Client: The target is DsbH, a disulfide bond reductase from Chlamydia pneumoniae.

Its sequence is: ARRRASGENLQQTRPIAAANLQWESYAEALEHSKQDHKPICLFFTGSDWCMWCIKMQDQILQSSEFKHFAGVHLHMVEVDFPQKNHQPEEQRQKNQELKAQYKVTGFPELVFIDAEGKQLARMGFEPGGGAAYVSKVKSALKLR

The starting design is a 92-residue minibinder: QSKAVREFKKLMLDLVDKKTMKKAAAAVKKDPKFYKQIKKLAKKEGQNIEDLKAAKFFMRMGNYLMKLSEKELEKVLKENPDVIEKFKKIAQ

Here is the predicted structure of the unmutated complex.
Amino acid sequence: ARRRASGENLQQTRPIAAANLQWESYAEALEHSKQDHKPICLFFTGSDWCMWCIKMQDQILQSSEFKHFAGVHLHMVEVDFPQKNHQPEEQRQKNQELKAQYKVTGFPELVFIDAEGKQLARMGFEPGGGAAYVSKVKSALKLR
Amino acid sequence: QSKAVREFKKLMLDLVDKKTMKKAAAAVKKDPKFYKQIKKLAKKEGQNIEDLKAAKFFMRMGNYLMKLSEKELEKVLKENPDVIEKFKKIAQ
Repeated sequence: ARRRASGENLQQTRPIAAANLQWESYAEALEHSKQDHKPICLFFTGSDWCMWCIKMQDQILQSSEFKHFAGVHLHMVEVDFPQKNHQPEEQRQKNQELKAQYKVTGFPELVFIDAEGKQLARMGFEPGGGAAYVSKVKSALKLR
Repeated sequence: QSKAVREFKKLMLDLVDKKTMKKAAAAVKKDPKFYKQIKKLAKKEGQNIEDLKAAKFFMRMGNYLMKLSEKELEKVLKENPDVIEKFKKIAQ
């Protein structure tokens, strides 16, 4: 059944409020990327200590522009490194493997990869808001 | 979070744009006591921050400070009031 909104029903591709990001596990993102050929975006973050990661999430990732772009073009994966909150050991180890694999040394970092795990681009936090950020991501991924 | 920590976090978030980050980074590097404290925190993370450009230096410094316990951060802030006051003037 289609989601119902207050007032007129809008097409799913044109929401009144941008749809929230859909976060996938790394394994799910690989599987889906193999099927639809959309890049995977690995968001390396420290959710309970990294102030700039929190700012990036609030001002860029949660912007309408980024939510729309990501919903159309990306599979989003959170690669979190908490210091205060619990994280299952299996998840901690997988996240450390990804950090080492892509040689990530500072947070926040977005690493864009293809379905085979090849790095396509990477970008850190930049001030200027979601629209400007999406423009830079499009350029880095050679999208129009 | 204590009031001091919340106010410091807000101040750091107010300073995040290219011009204010550059000025804040310069103020830190001109304060030998505070800069030494930041370098010590970076060393604990296995990092050398001396060659970082101003914006990256400022952002990493913020992350190092926010990793501290509330008690440890409050101590650093109390020990460095001149730097904090410079940050406030830059943010105006």

Which site are we discussing?

Consultant: A patch comprising the target's helical M51, W52, I54 and K55 and its loop residues D48, W49, C50, Q83 and K84. All structures and outcomes here are computed predictions, untested by experiment. Each trial modifies the template, meaning the best design so far.

Client: Does K67→V, in binder helix 4, leave affinity intact?

Consultant: No, predicted affinity drops. Neither design docks convincingly, so contacts cannot explain why.

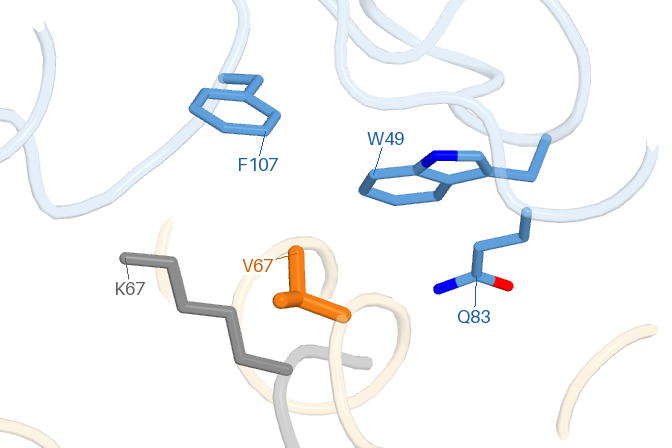
K67→V near target W49 and Q83, with the old binder overlaid on the new pose, the old side chain gray, the new orange and target residues blue. Each close-up shows one of several predicted models, with close polar atoms joined by dashes; the text counts only contacts that most of the models share.

Client: Might Q47→L in a loop, with M59→A in helix 4, make a weaker binder?

Consultant: Yes, a weaker one is predicted. There is still no reliable pose to interpret.

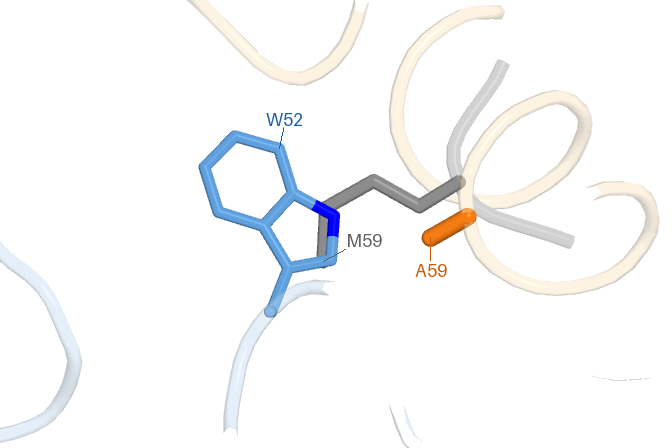
M59→A near target W52, with the old binder overlaid on the new pose.

Client: Would L13→I, V16→L, M59→D and E79→Q hurt binding?

Consultant: No, they are predicted to help greatly, and this becomes the template. A defined pose emerges: I13 in helix 1 rests against target M51, I54 and K55. Loop residue L16 covers target M51, W52 and K55, and its backbone hydrogen-bonds to that lysine. D59 in helix 4 hydrogen-bonds to target W52, while Q79 in helix 5 makes no lasting contact. The reshaped hydrophobic side chains plausibly fit this greasy patch better, though no substitution is isolated.

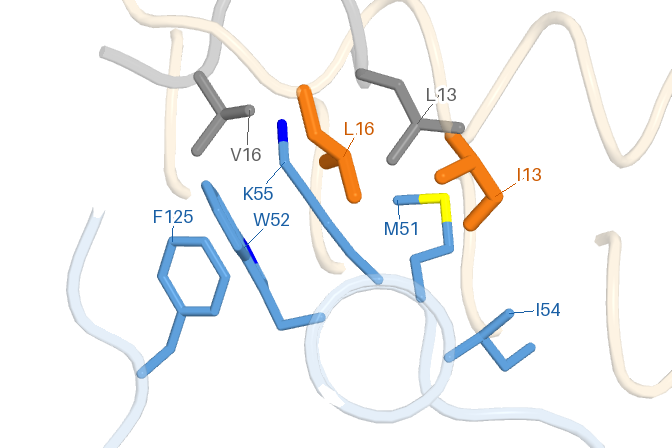
V16→L and L13→I with target M51, W52, I54 and K55.

Client: True or false: K67→V with L68→M would outperform the template.

Consultant: False, it is predicted to underperform badly. Binder K67 lies against target W49 and Q83, hydrogen-bonding to the latter, and loop residue L68 grazes target K84. With both replaced, the pose becomes uncertain.

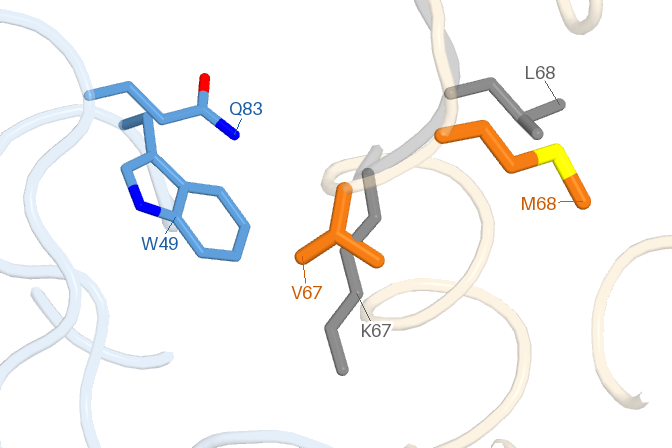
K67→V and L68→M near target W49 and Q83, with the old binder overlaid on the new pose.

Client: With L16→V, K53→A, D59→S and K67→L, is the binder stronger or weaker?

Consultant: Far weaker in the prediction, with no dependable pose. The binder's loop residue K53 has no stable contact to lose, so the other three are likelier causes. Valine at 16 may be too short to span target M51, W52 and K55.

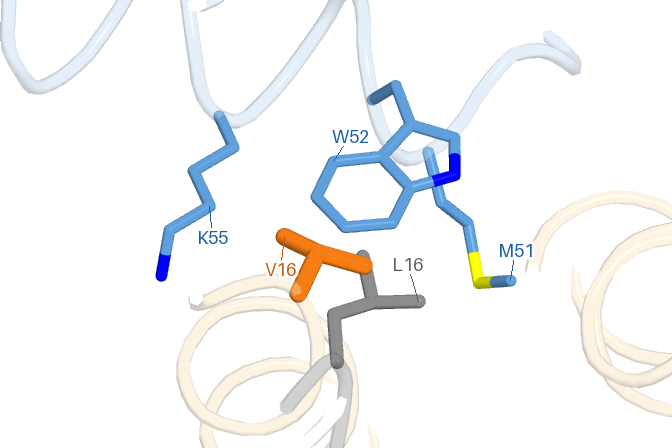
L16→V with target M51, W52 and K55.

Client: Is the binder improved by Q37→F and N63→S?

Consultant: It appears not; predicted binding worsens sharply and docking becomes unreliable. Q37 in helix 3 has no regular partner, but N63 in helix 4 leans on target W49 and hydrogen-bonds to the backbone of target M51. Serine may lack the reach to do both.

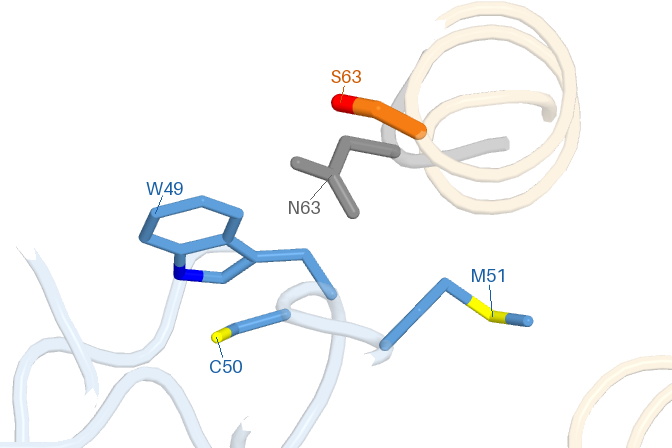
N63→S with target W49, C50 and M51.

Client: Do D31→N, K36→E, N63→S and K67→A leave affinity intact?

Consultant: No, computed affinity drops steeply. Binder positions 31, in a loop, and 36, in helix 3, stay off the interface. S63 hydrogen-bonds to the target backbone at W49 instead of M51, and A67 meets target K84 instead of W49 and Q83. Binder E45 gains a salt bridge to target K84, but binder I13 and M21 lose their packing against M51 and W52, respectively. The new charge pair apparently cannot repay the lost hydrophobic contact.

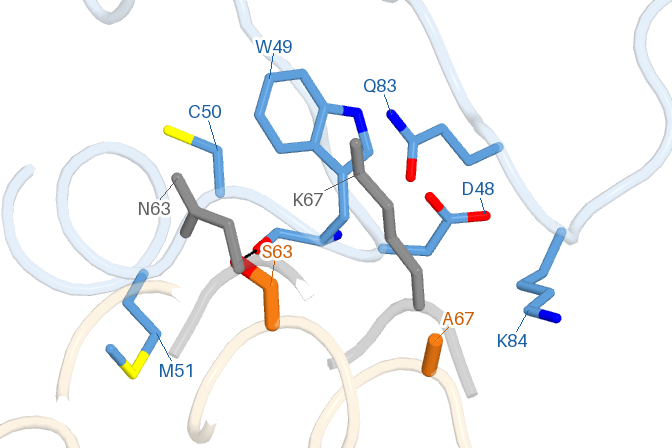
K67→A and N63→S with target W49, M51, Q83 and K84.

Client: Could you tell me whether K67→V alone weakens the present template?

Consultant: Not weaker, just about equivalent in the prediction, so the template keeps K67. Valine still sits against target W49 and Q83, although the hydrogen bond to Q83 disappears, as do those from binder N63 to target M51 and binder M66 to target K84. Packing may matter more here than charge. This also implicates L68→M, alone or in combination, in the earlier paired loss.

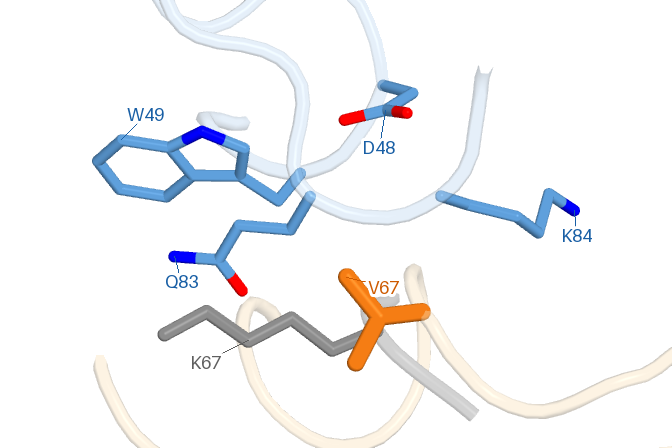
K67→V with target W49, Q83 and K84.

Client: Would L16→V with D59→G hurt how the binder sticks?

Consultant: Yes, it is predicted to hurt severely, leaving no trustworthy pose. Both original residues touch target W52. Valine shortens one side chain and glycine may loosen helix 4, but their effects cannot be separated.

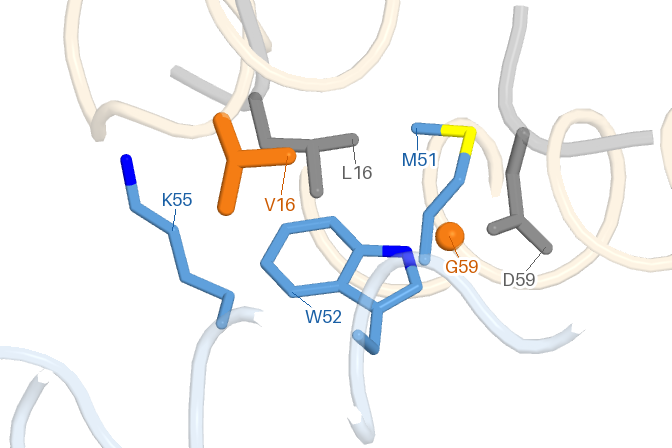
L16→V and D59→G with target M51, W52 and K55.

Client: True or false: a binder carrying Q37→M and D51→E would outperform the template.

Consultant: True, slightly, by prediction, and both carry forward. Neither binder position, 37 in helix 3 or 51 in a loop, holds a target contact before or after, so the contacts leave this gain unexplained.

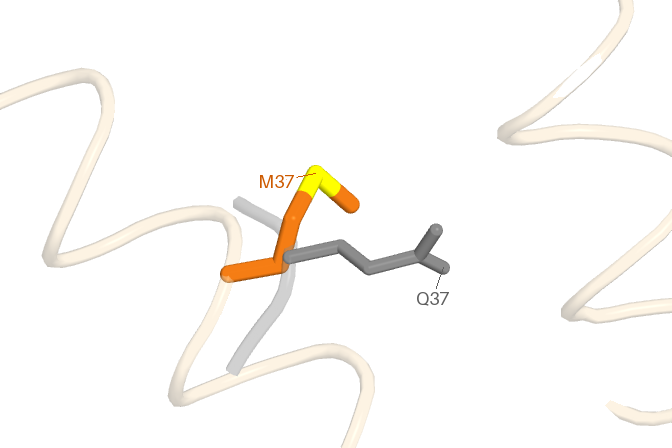
Q37→M, with no target residue near enough to draw.

Client: Would you call the binder stronger or weaker with M21→K and M66→Y?

Consultant: Much weaker, as modelled. M21 in helix 2 nestles against target W52, which lysine only brushes. In helix 4, Y66 keeps methionine's contacts with target W49, M51 and K84 and adds I54. Binder K67 regains a hydrogen bond to target Q83 that this template lacks, while L16 loses its backbone bond to target K55. Poorer cover of W52 or tyrosine's bulk could be responsible.

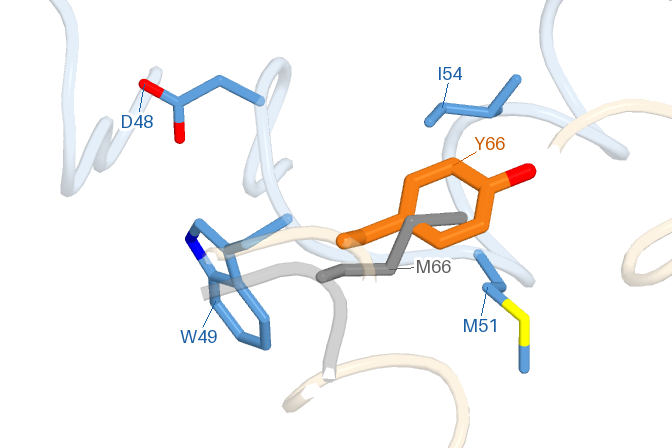
M66→Y with target W49, M51 and I54.

Client: Do F58→Y and K67→F, both in helix 4, improve the binder?

Consultant: It appears not; predicted binding is far worse. Either ring at 58 contacts target M51. F67 keeps target Q83 and adds a backbone hydrogen bond to K84, but leaves W49, while binder N63 loses its hold on both W49 and M51. Uncovering W49 is a plausible cause.

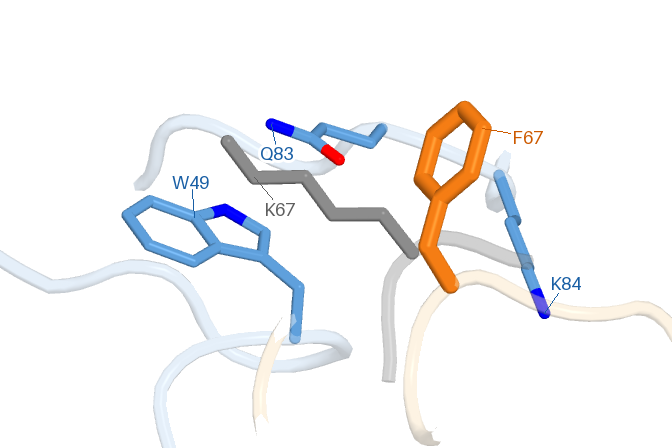
K67→F with target W49, Q83 and K84.

Client: Does affinity survive G62→I and M66→V?

Consultant: No, predicted affinity falls heavily, and no clear pose remains. G62 in helix 4 just skims target M51, so isoleucine may crowd it. Valine may also fail to bridge target W49 and M51 as M66 does, and both new residues are beta-branched, which helices tend to disfavor.

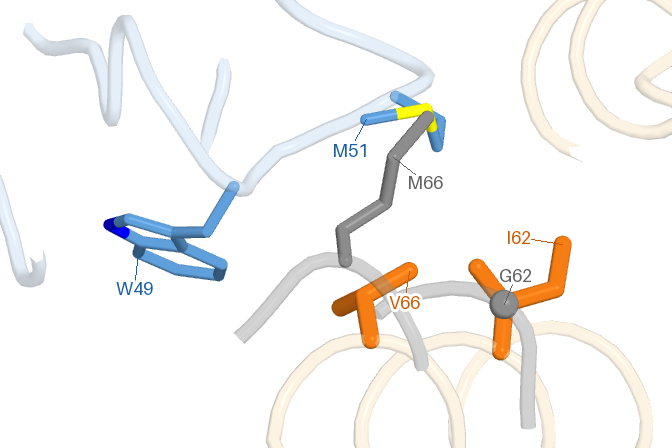
M66→V and G62→I with target W49 and M51.

Client: I wonder whether L16→A with D59→S makes a weaker binder.

Consultant: Yes, a far weaker one is expected, with no settled pose. Alanine removes most of the side chain that covers target M51, W52 and K55, and serine may miss aspartate's hydrogen bond to W52. This trial alone cannot divide the blame.

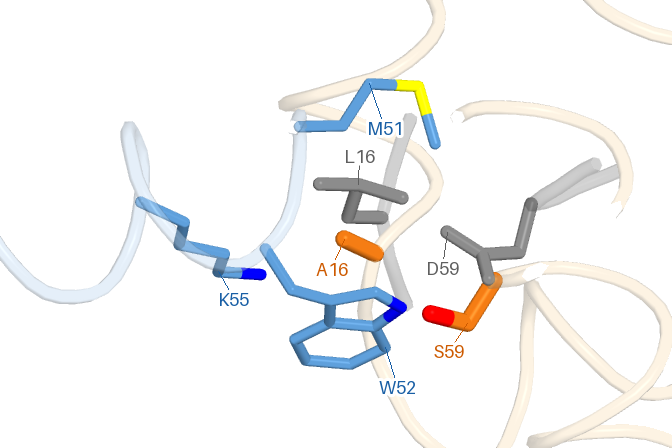
L16→A and D59→S with target M51, W52 and K55.

Client: Would D59→S by itself hurt binding?

Consultant: No, it is predicted to help slightly, and it joins the template. Serine gives up the hydrogen bond to target W52 and only lightly touches M51 and W52. That does not explain the gain, but it suggests the bond is dispensable and points to L16→A as the previous trial's problem.

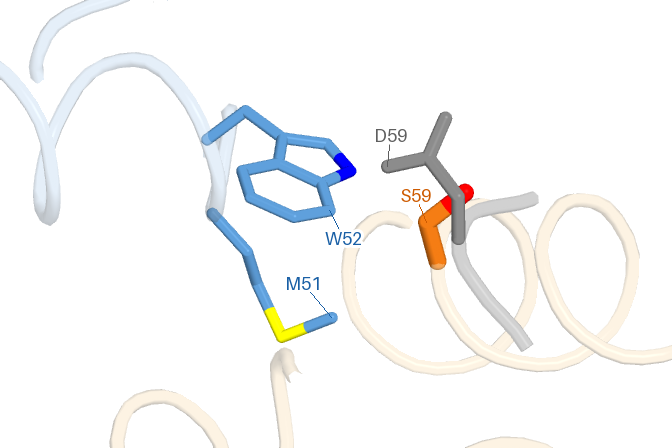
D59→S with target M51 and W52.

Client: True or false: G62→W with N63→Q would beat the template.

Consultant: False, it is predicted to fall far behind, with no credible docking. Tryptophan probably cannot fit where glycine approaches target M51, and the longer glutamine may misplace the amide that bonds to that residue's backbone.

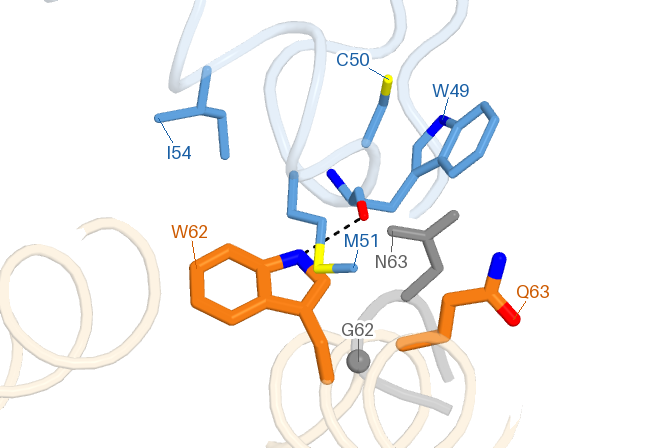
G62→W and N63→Q with target W49, C50, M51 and I54.

Client: If L68→E were made, would binding be stronger or weaker?

Consultant: Neither; predicted binding is comparable, and L68 stays. In this template its backbone hydrogen-bonds to target K84. Glutamate makes only glancing contact with that lysine, forming no salt bridge despite the opposite charges.

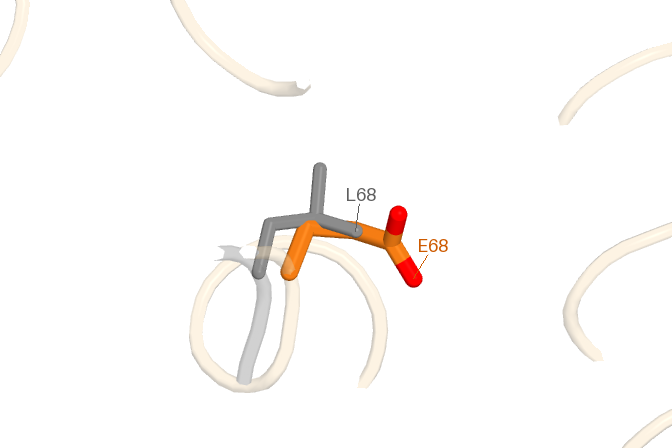
L68→E, with no target residue near enough to draw.

Client: Is the binder improved by I13→L, L16→V, T20→G and K56→E?

Consultant: It appears not; modelled binding worsens greatly and the pose is no longer reliable. T20 in helix 2 and K56 in helix 4 lack persistent target contacts, though replacing them could affect the fold. The other two restore the starting residues, probably undoing the fit around target M51 and K55.

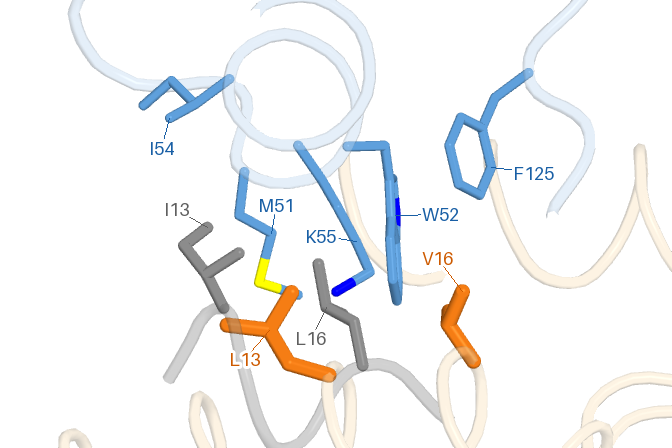
L16→V and I13→L with target M51, W52, I54 and K55.

Client: Which design is best overall?

Consultant: The one carrying L13→I, V16→L, Q37→M, D51→E, M59→S and E79→Q. It is predicted to bind far better than the start, with moderate confidence in its interface.

Its sequence is: QSKAVREFKKLMIDLLDKKTMKKAAAAVKKDPKFYKMIKKLAKKEGQNIEELKAAKFFSRMGNYLMKLSEKELEKVLKQNPDVIEKFKKIAQ

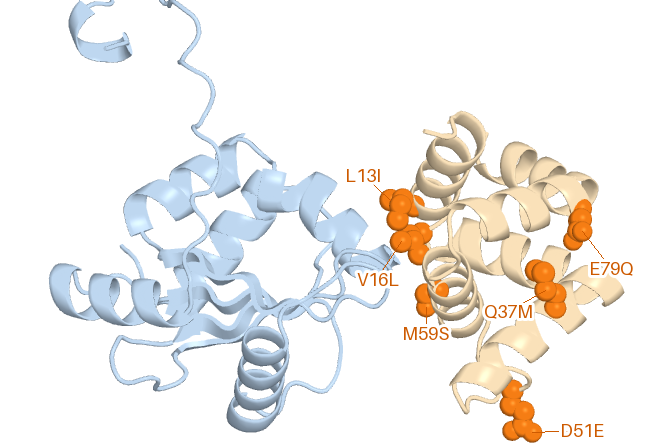
The final complex, with the target pale blue, the binder pale orange and side chains that differ from the start as orange spheres.

Client: What does this target want from a binder?

Consultant: The predictions favor hydrophobic cover for target W49, M51, W52 and I54. Binder M12, I13, L16, F58 and M66 surround M51, binder L16 and M21 meet W52, and binder N63, M66 and K67 cover W49. Hydrogen bonds join N63 to the target backbone, the L16 backbone to target K55, and the M66 and L68 backbones to target K84.

They favor isoleucine at binder position 13, leucine at 16, flexible methionines at 21 and 66, glycine at 62 and asparagine at 63. Serine slightly outdoes aspartate at 59, and valine can match lysine at 67 once the interface is established. They disfavor shortening 16 or 63, charging 21, enlarging 62 or pulling 67 away from target W49, although these warnings are inferred from combined substitutions.